Side-chain swaps in a nanobody against a Lachnospiraceae Ryr domain

The target was a ryanodine receptor Ryr domain-containing protein from Lachnospiraceae, possibly just one of its domains.

Target sequence: MVEKETEKLSDNMWKDLEQIAENVHNAWAQERLRQGWRYGSIYDRTDKTHPSLIPYGDLTELEKQVDRETALQVIRSLIRLGYRIEKE

Starting nanobody, numbered sequentially along the chain: QVQLVESGGGSVQAGGSLRLSCAASGNTDILAAMGWFRQGPGKEREGVASILLLGGTTYYTDSVKGRFTISQDNAKNTIYLQMNSLKPEDTAMYFCAGGVSGRMFWDDEDDVNYWGRGTQVTVSS

Modelled complex:
């Protein structure tokens, strides 16, 4: 095996990612609410209802994964642009 | 900017198969999700299948579950839609879609940022 390092996400990194994902959700939800969208159990463009217009903590794991992937894609984009990301 | 180019559409008899491709080019690193929407004659555009590009999680509308498979080749920035057991009701213009947010994953076209021009699929009985 030529893998030089084993990368493990620490509990702190997972907590940080979860907080970023919640912020992603909140920003999306606030903009939808500003545009007149409201919670509804079914997505409906005419009535402007969306089932994910609830607090992040009440989202299913799959819904949270959507927000986690958005956050991770931003991080990946920064790294590919040549940034180095370090936590102090 | 991101450009999406579909290919692989065509005509097929009911029960047949087709494979659609969508190649993404440009600043593709901003995409969190890609997927397929379709619009049949006289119908509204509807989501068909989507994929989260980093983790590979997939989602399908109920009418295509078990028959269609979405997949990706990240080295080529390309997604595919394998369509099996095609039915006349699958006849539609199929559009590739890309989102900078994973929110389009749920077939929410209001969260789509980039559209392809579409490729026609026609299924005859």
């Amino acid at each position: 095996m030529v893998e030089k390092e084993t990368e493990k996400l620490s509990d702190n990194m997972w907590k940080d990612l979860e907080q970023i994902a919640e912020n992603v959700h909140n920003a999306w939800a606030q903009e939808r609410l500003r545009q007149g969208w409201r919670y509804g159990s079914i997505y409906d463009r005419t009535d402007k209802t969306h089932p994910s217009l609830i607090p992040y903590g009440d989202l299913t794991e799959l819904e949270k994964q959507v927000d986690r992937e958005t956050a991770l894609q931003v991080i990946r984009s920064l790294i590919r642009l040549g940034y180095r990301i370090e936590k102090e | 900017q991101v450009q999406l180019v579909e290919s692989g559409g065509g005509s097929v008899q009911a029960g047949g198969s087709l494979r659609l491709s969508c190649a993404a080019s440009g600043n593709t690193d901003i995409l969190a999700a890609m997927g397929w929407f379709r619009q049949g004659p006289g119908k509204e555009r509807e989501g068909v299948a989507s994929i989260l590009l980093l983790g590979g999680t997939t989602y399908y509308t109920d009418s295509v579950k078990g028959r269609f498979t979405i997949s990706q080749d990240n080295a080529k920035n390309t997604i595919y839609l394998q369509m099996n057991s095609l039915k006349p009701e699958d006849t539609a213009m199929y559009f590739c879609a890309g989102g900078v947010s994973g929110r389009m994953f749920w077939d929410d076209e209001d969260d789509v940022n980039y559209w392809g021009r579409g490729t026609q699929v026609t299924v005859s009985s």

All structures and binding effects described here were computed, and none was measured.

The first step, L52R in CDR2, was predicted to bind far worse than the starting design. The binder's Leu52 had rested against the target's Val66 and Glu69, and with arginine the complex had no reliable pose. Despite the nearby acid, a long charged side chain probably fitted poorly in this greasy spot.

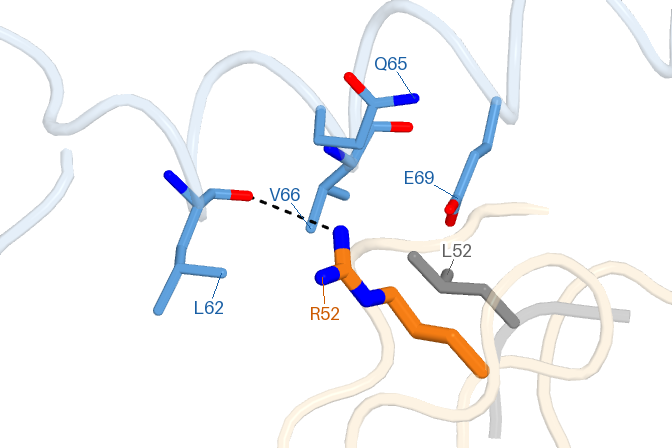
L52R near target Leu62, Gln65, Val66 and Glu69, with the old side chain gray, the new one orange and target residues blue. Only one of the repeated predictions is pictured each time, with dashes for its possible hydrogen bonds; the discussion ignores those that don't recur across predictions.

Step 2 combined D29F in CDR1 with L54I in CDR2, and the predicted effect was positive. The binder's Asp29 had formed salt bridges with target Arg76 and Arg80; phenylalanine gave these up and lay against Ser77, Arg80 and Leu81. Ile54 kept the backbone hydrogen bond to target Glu69 and spread its packing from Leu72 to Glu69, Gln73 and Arg76. Broader nonpolar coverage of the helix may have outweighed the lost charge pairing, though neither swap was tested alone. This became the best design so far.

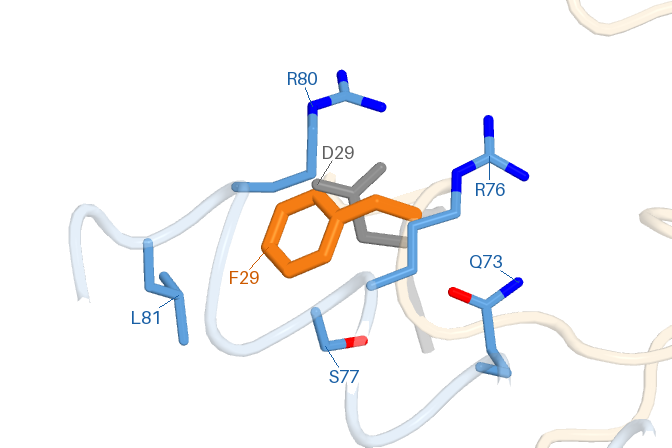
D29F beside target Gln73, Arg76, Ser77, Arg80 and Leu81.

In step 3, F29N/L52S underperformed badly in silico. Both swaps put smaller polar groups in place of hydrophobic ones: Phe29 had covered target Ser77, Arg80 and Leu81, and Leu52 had met Gln65, Val66 and Glu69. No dependable pose emerged, so the damage could not be divided between them.

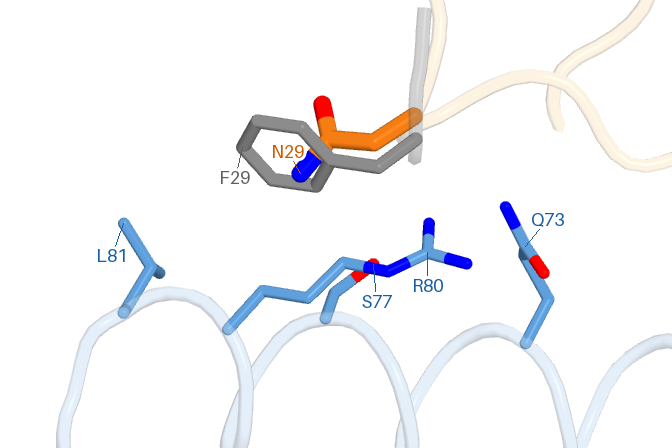
F29N with target Gln73, Ser77, Arg80 and Leu81.

Step 4, R103A in CDR3, left predicted binding about the same and was not kept. The binder's Arg103 had hydrogen-bonded to target His25 and Ser52, paired with Asp67, and leaned on Trp28 and Val66. Alanine retained only the Trp28 contact. Perhaps those polar bonds barely repaid the cost of stripping water from the arginine.

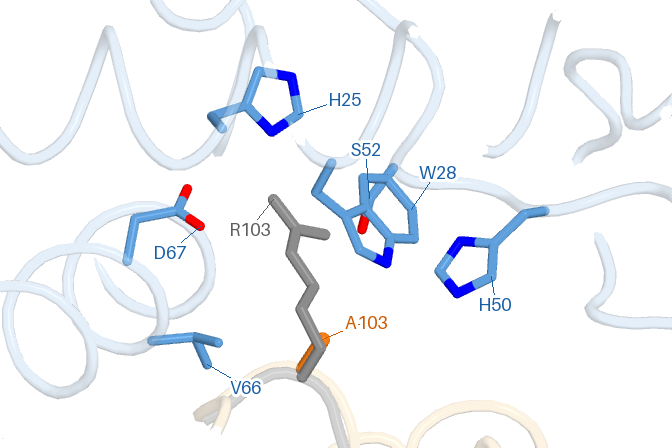
R103A among target His25, Trp28, His50, Ser52, Val66 and Asp67.

F105I, the CDR3 swap in step 5, was expected to reduce affinity. The binder's phenylalanine had spanned target Leu62 and Val66, whereas isoleucine reached only Val66. Losing that cover on Leu62, with no other residue making up for it, was a plausible cause.

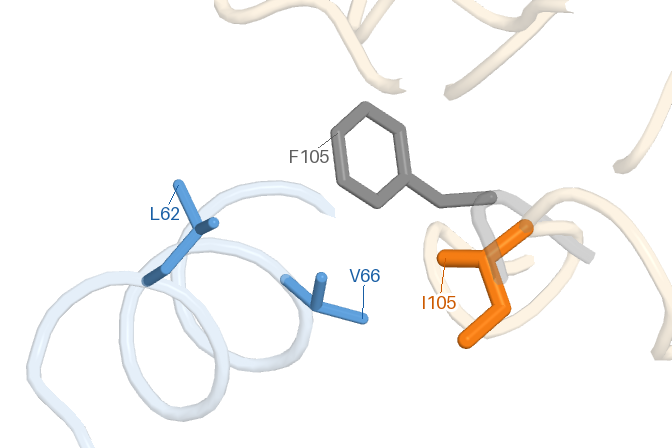
F105I next to target Leu62 and Val66.

Step 6 paired L31V in CDR1 with D111M in CDR3 and was predicted to bind worse. Val31 preserved the backbone hydrogen bond to target Gln73. Met111 exchanged aspartate's salt bridge to target Arg32 for packing against Trp28, and the binder's Arg103 lost its bond to target Ser52. The visible losses were in CDR3, but a cost from valine could not be excluded.

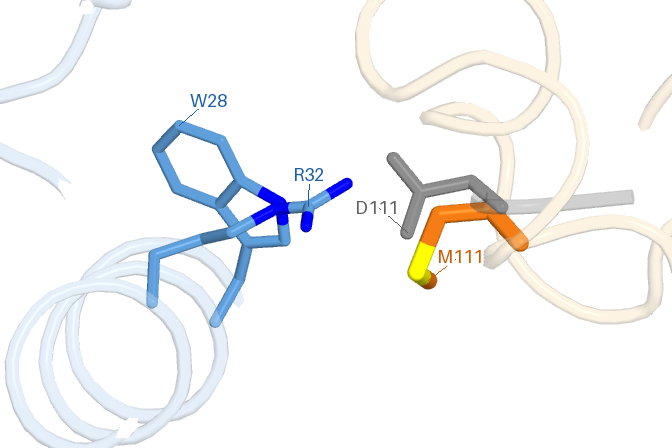
D111M with target Trp28 and Arg32.

For I30L/L52N in step 7, the predicted effect was strongly negative. Ile30 in CDR1 had only grazed target Gln73 and Ser77, while Leu52 had sat firmly against Gln65, Val66 and Glu69. The variant found no convincing pose. Asparagine was the likelier culprit, since it is close to leucine in size but needs hydrogen-bond partners when buried.

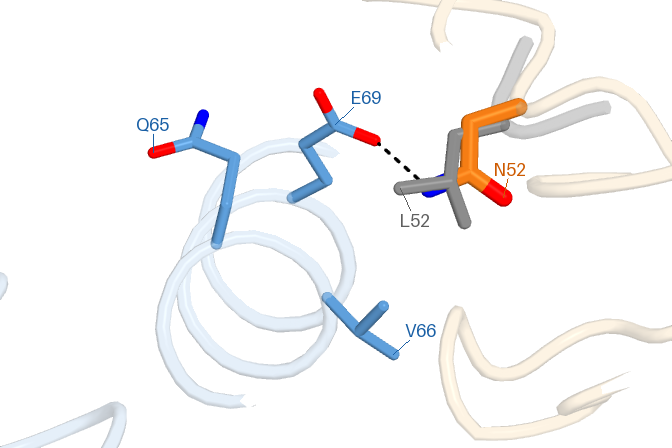
L52N facing target Gln65, Val66 and Glu69.

Step 8, I30L/D111I, underperformed the best design so far in silico. Leu30 brushed the target as lightly as isoleucine had, and the complex held together, which supported blaming Asn52 for the previous collapse. Ile111 hardly reached target Arg32, its former salt-bridge partner. The binder's Asp110 took over that pairing, but Asp108 lost its hydrogen bond to target Tyr43. A branched nonpolar residue may have suited this polar cluster poorly, although its effect was not isolated.

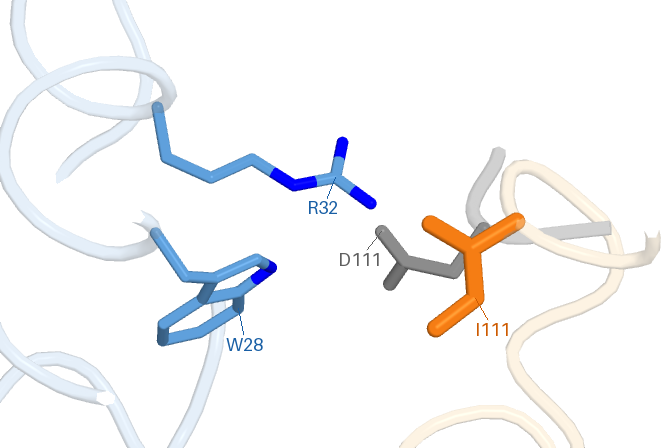
D111I near target Trp28 and Arg32.

S101R/G102L, both in CDR3, came in step 9 and was expected to reduce affinity sharply. The binder's Ser101 and the backbone of Gly102 had each hydrogen-bonded to target Thr70. With the bulkier pair, no trustworthy pose remained, suggesting that the loop ran too close to the helix to accommodate them.

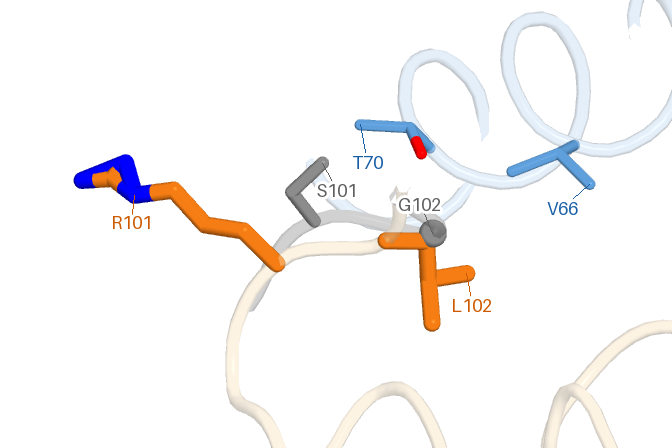
S101R and G102L beside target Val66 and Thr70.

Step 10 tried G102M alone, and it was predicted to bind far worse. Where glycine had offered its backbone to target Thr70, methionine left the binder without a settled placement. Even a flexible side chain was not tolerated, so this position probably needed either glycine's small size or its unusual backbone freedom.

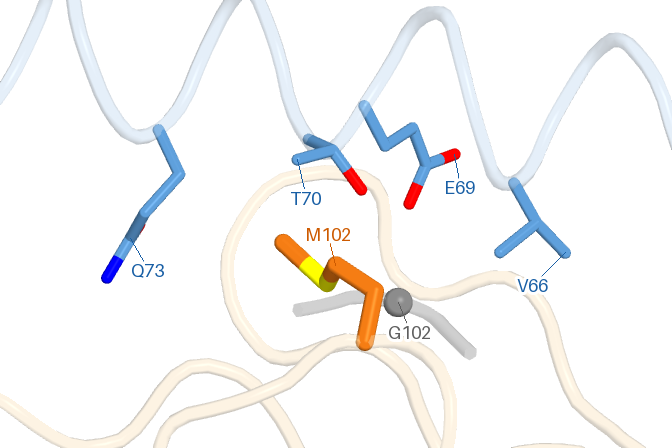
G102M among target Val66, Glu69, Thr70 and Gln73.

In step 11, L52K/V100P underperformed by a wide margin in silico. Lysine put a charge where leucine had packed against target Gln65, Val66 and Glu69, and proline replaced a CDR3 valine that only skimmed Thr70. The resulting pose was unreliable. That matched the other polar replacements of Leu52, though proline could also have distorted its loop.

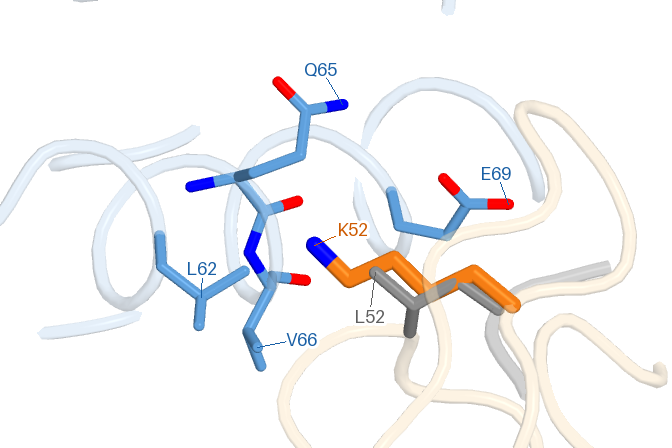
L52K, overlaid on the earlier design's pose, with target Leu62, Gln65, Val66 and Glu69.

The predicted effect of F29S/G102Q in step 12 was heavily negative. Serine removed the ring that had covered target Ser77, Arg80 and Leu81, while glutamine added bulk at the close approach to Thr70. No credible complex formed. Because replacing Gly102 alone had already been enough for that, the result said little about position 29.

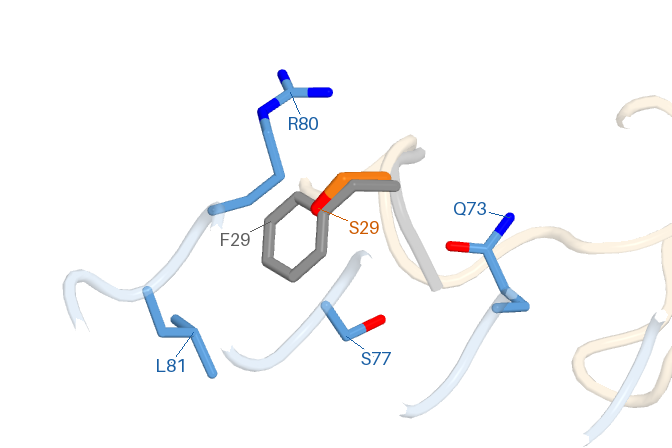
F29S, overlaid on the earlier design's pose, with target Gln73, Ser77, Arg80 and Leu81.

Step 13, G55L in CDR2, was expected to enhance affinity. Glycine had supplied only a backbone hydrogen bond to target Glu69. Leucine kept it and nestled against Gln65, Arg68, Glu69 and Leu72, apparently filling vacant space along the nonpolar stems of those side chains. Elsewhere, the binder's Thr57 gained a hydrogen bond to target Gln65 and the backbone of Leu31 gained one to Arg76, while Leu52 slipped off Val66. The swap was carried forward into the new best design so far.

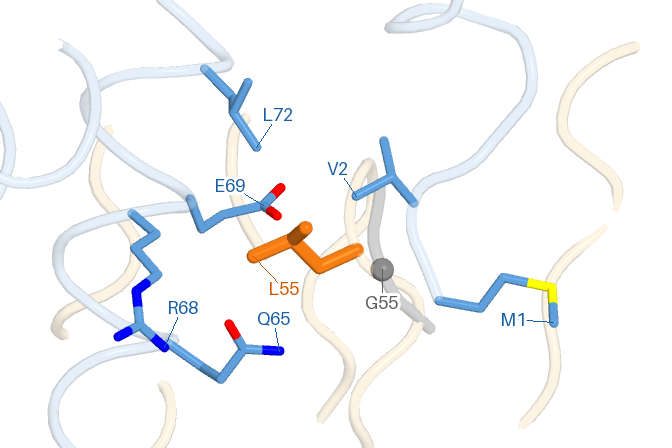
G55L with target Met1, Val2, Gln65, Arg68, Glu69 and Leu72.

A32N in CDR1, tried in step 14, was predicted to bind worse. The binder's alanine had simply touched target Gln73; asparagine added a hydrogen bond to it and contact with Glu69. However, the binder's Phe29 lost its hold on target Ser77 and Leu81. The larger residue may have nudged CDR1 out of place, costing more than the new bond earned.

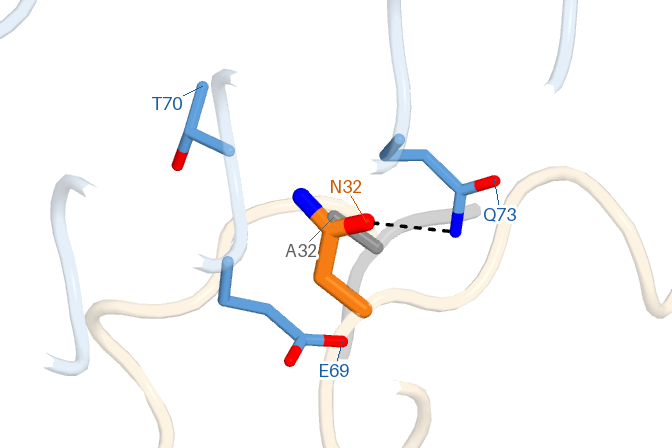
A32N beside target Glu69, Thr70 and Gln73.

Step 15 introduced I54F/R103T, with a negative predicted effect. Phe54 kept isoleucine's contacts and also reached target Val2. Thr103 stayed against target Trp28 and Val66 but lacked arginine's bonds to His25 and Asp67, and the binder's Leu31 lost its backbone bond to Arg76. Since alanine had been tolerated at 103, crowding by the new ring was a reasonable suspicion, but the pair could not settle it.

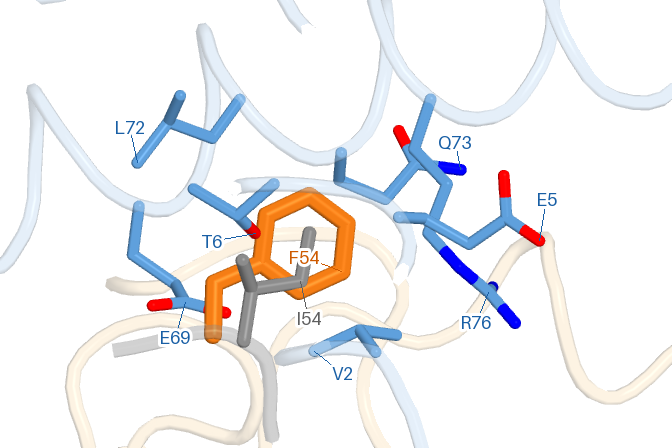
I54F among target Val2, Glu5, Thr6, Glu69, Leu72, Gln73 and Arg76.

With D111Y in step 16, no real change in affinity was expected, and aspartate stayed. Tyrosine gave up the salt bridge to target Arg32 but lay against that residue and hydrogen-bonded to Trp28. The binder's Asp110 picked up a salt bridge to Arg32 while losing its bond to target Tyr43. These trades seemed to cancel, so a charge at 111 was not essential.

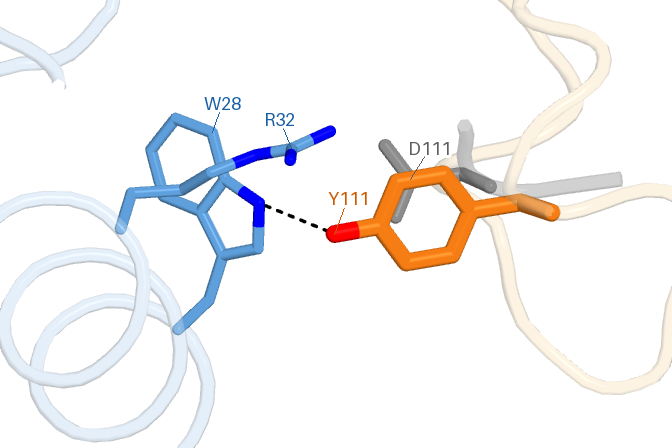
D111Y next to target Trp28 and Arg32.

Step 17, F29L/D107N, performed about level with the best design so far in silico and was set aside. Leu29 still packed against target Arg80 and Leu81, suggesting that an aromatic ring was not required. Asp107 in CDR3 had only a glancing contact with target Tyr43, and asparagine had no lasting one. The neighboring Asp108 lost its salt bridge to target Arg32 without an evident net penalty.

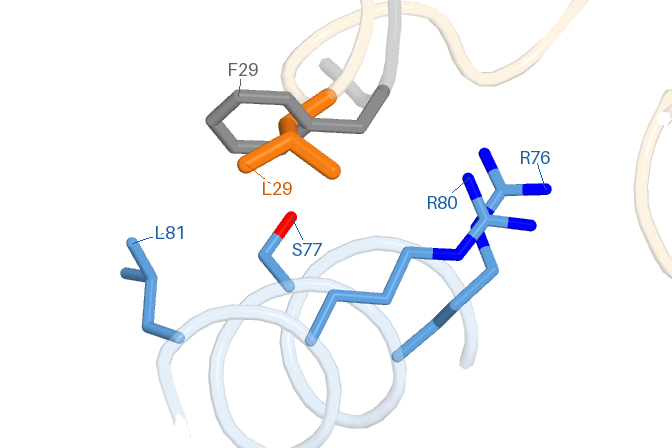
F29L with target Arg76, Ser77, Arg80 and Leu81.

In step 18, F105A/D111E outperformed the best design so far in silico, and both swaps were kept. The longer Glu111 maintained the salt bridge to target Arg32 and added a hydrogen bond to Trp28. Ala105 left target Leu62 and scarcely met Val66, but the binder's Tyr59 now packed against Leu62 and hydrogen-bonded to its backbone, and Leu52 regained Val66. Phe29 gave up some contact with target Ser77 and Leu81. Alanine may have made room for Tyr59 in a way isoleucine had not, though the benefit could not be assigned to either swap.

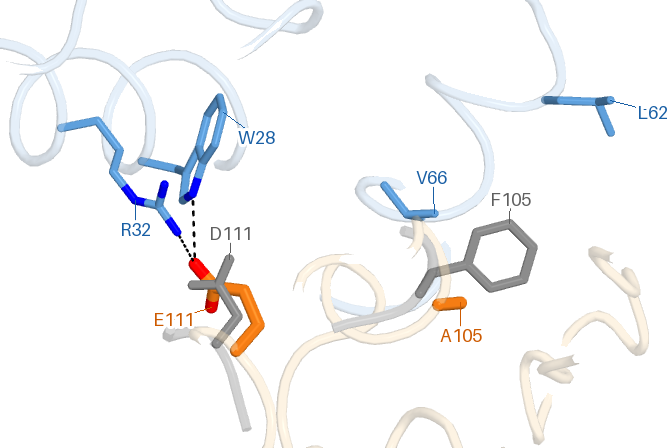
F105A and D111E with target Trp28, Arg32, Leu62 and Val66.

The best design overall carried D29F/L54I/G55L/F105A/D111E. It had a confidently modelled interface and was predicted to bind far better than the starting nanobody.

Final sequence: QVQLVESGGGSVQAGGSLRLSCAASGNTFILAAMGWFRQGPGKEREGVASILLILGTTYYTDSVKGRFTISQDNAKNTIYLQMNSLKPEDTAMYFCAGGVSGRMAWDDEDEVNYWGRGTQVTVSS

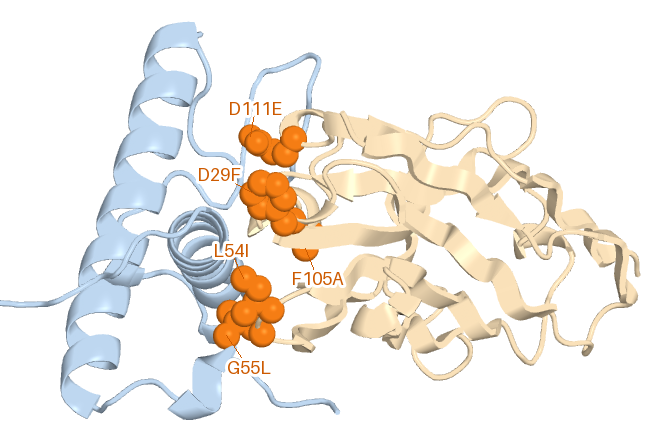
The whole final complex, with the target pale blue, the binder pale orange and the side chains that differ from the start as orange spheres.

Taken together, the predictions favored a binder that covered the target helix from Leu62 to Arg80 with nonpolar side chains while hydrogen-bonding to it through the backbone. On the binder, that meant leucine at 52 and 55 and isoleucine at 54, clustered around target Glu69, with phenylalanine or perhaps leucine at 29 against Arg80. Tyr59 and Trp106 covered target Leu62 and Val66, and with Tyr59 engaged, position 105 could be small. Close approaches favored small residues: glycine at 102 by target Thr70 and alanine at 32 by Gln73.

The target's patch of Trp28, Arg32, Tyr43 and Arg45 was served in the models by acidic CDR3 residues, namely Asp108, Asp110 and Glu111, with position 111 faring best when it engaged both Trp28 and Arg32. The predictions argued against polar or charged residues at binder position 52, bulk at 102 and, less firmly, purely nonpolar residues at 111. They also cautioned against judging a residue by its polar bonds alone, since Arg103 could lose its bonds at little predicted cost and Asn32 gained one while faring worse.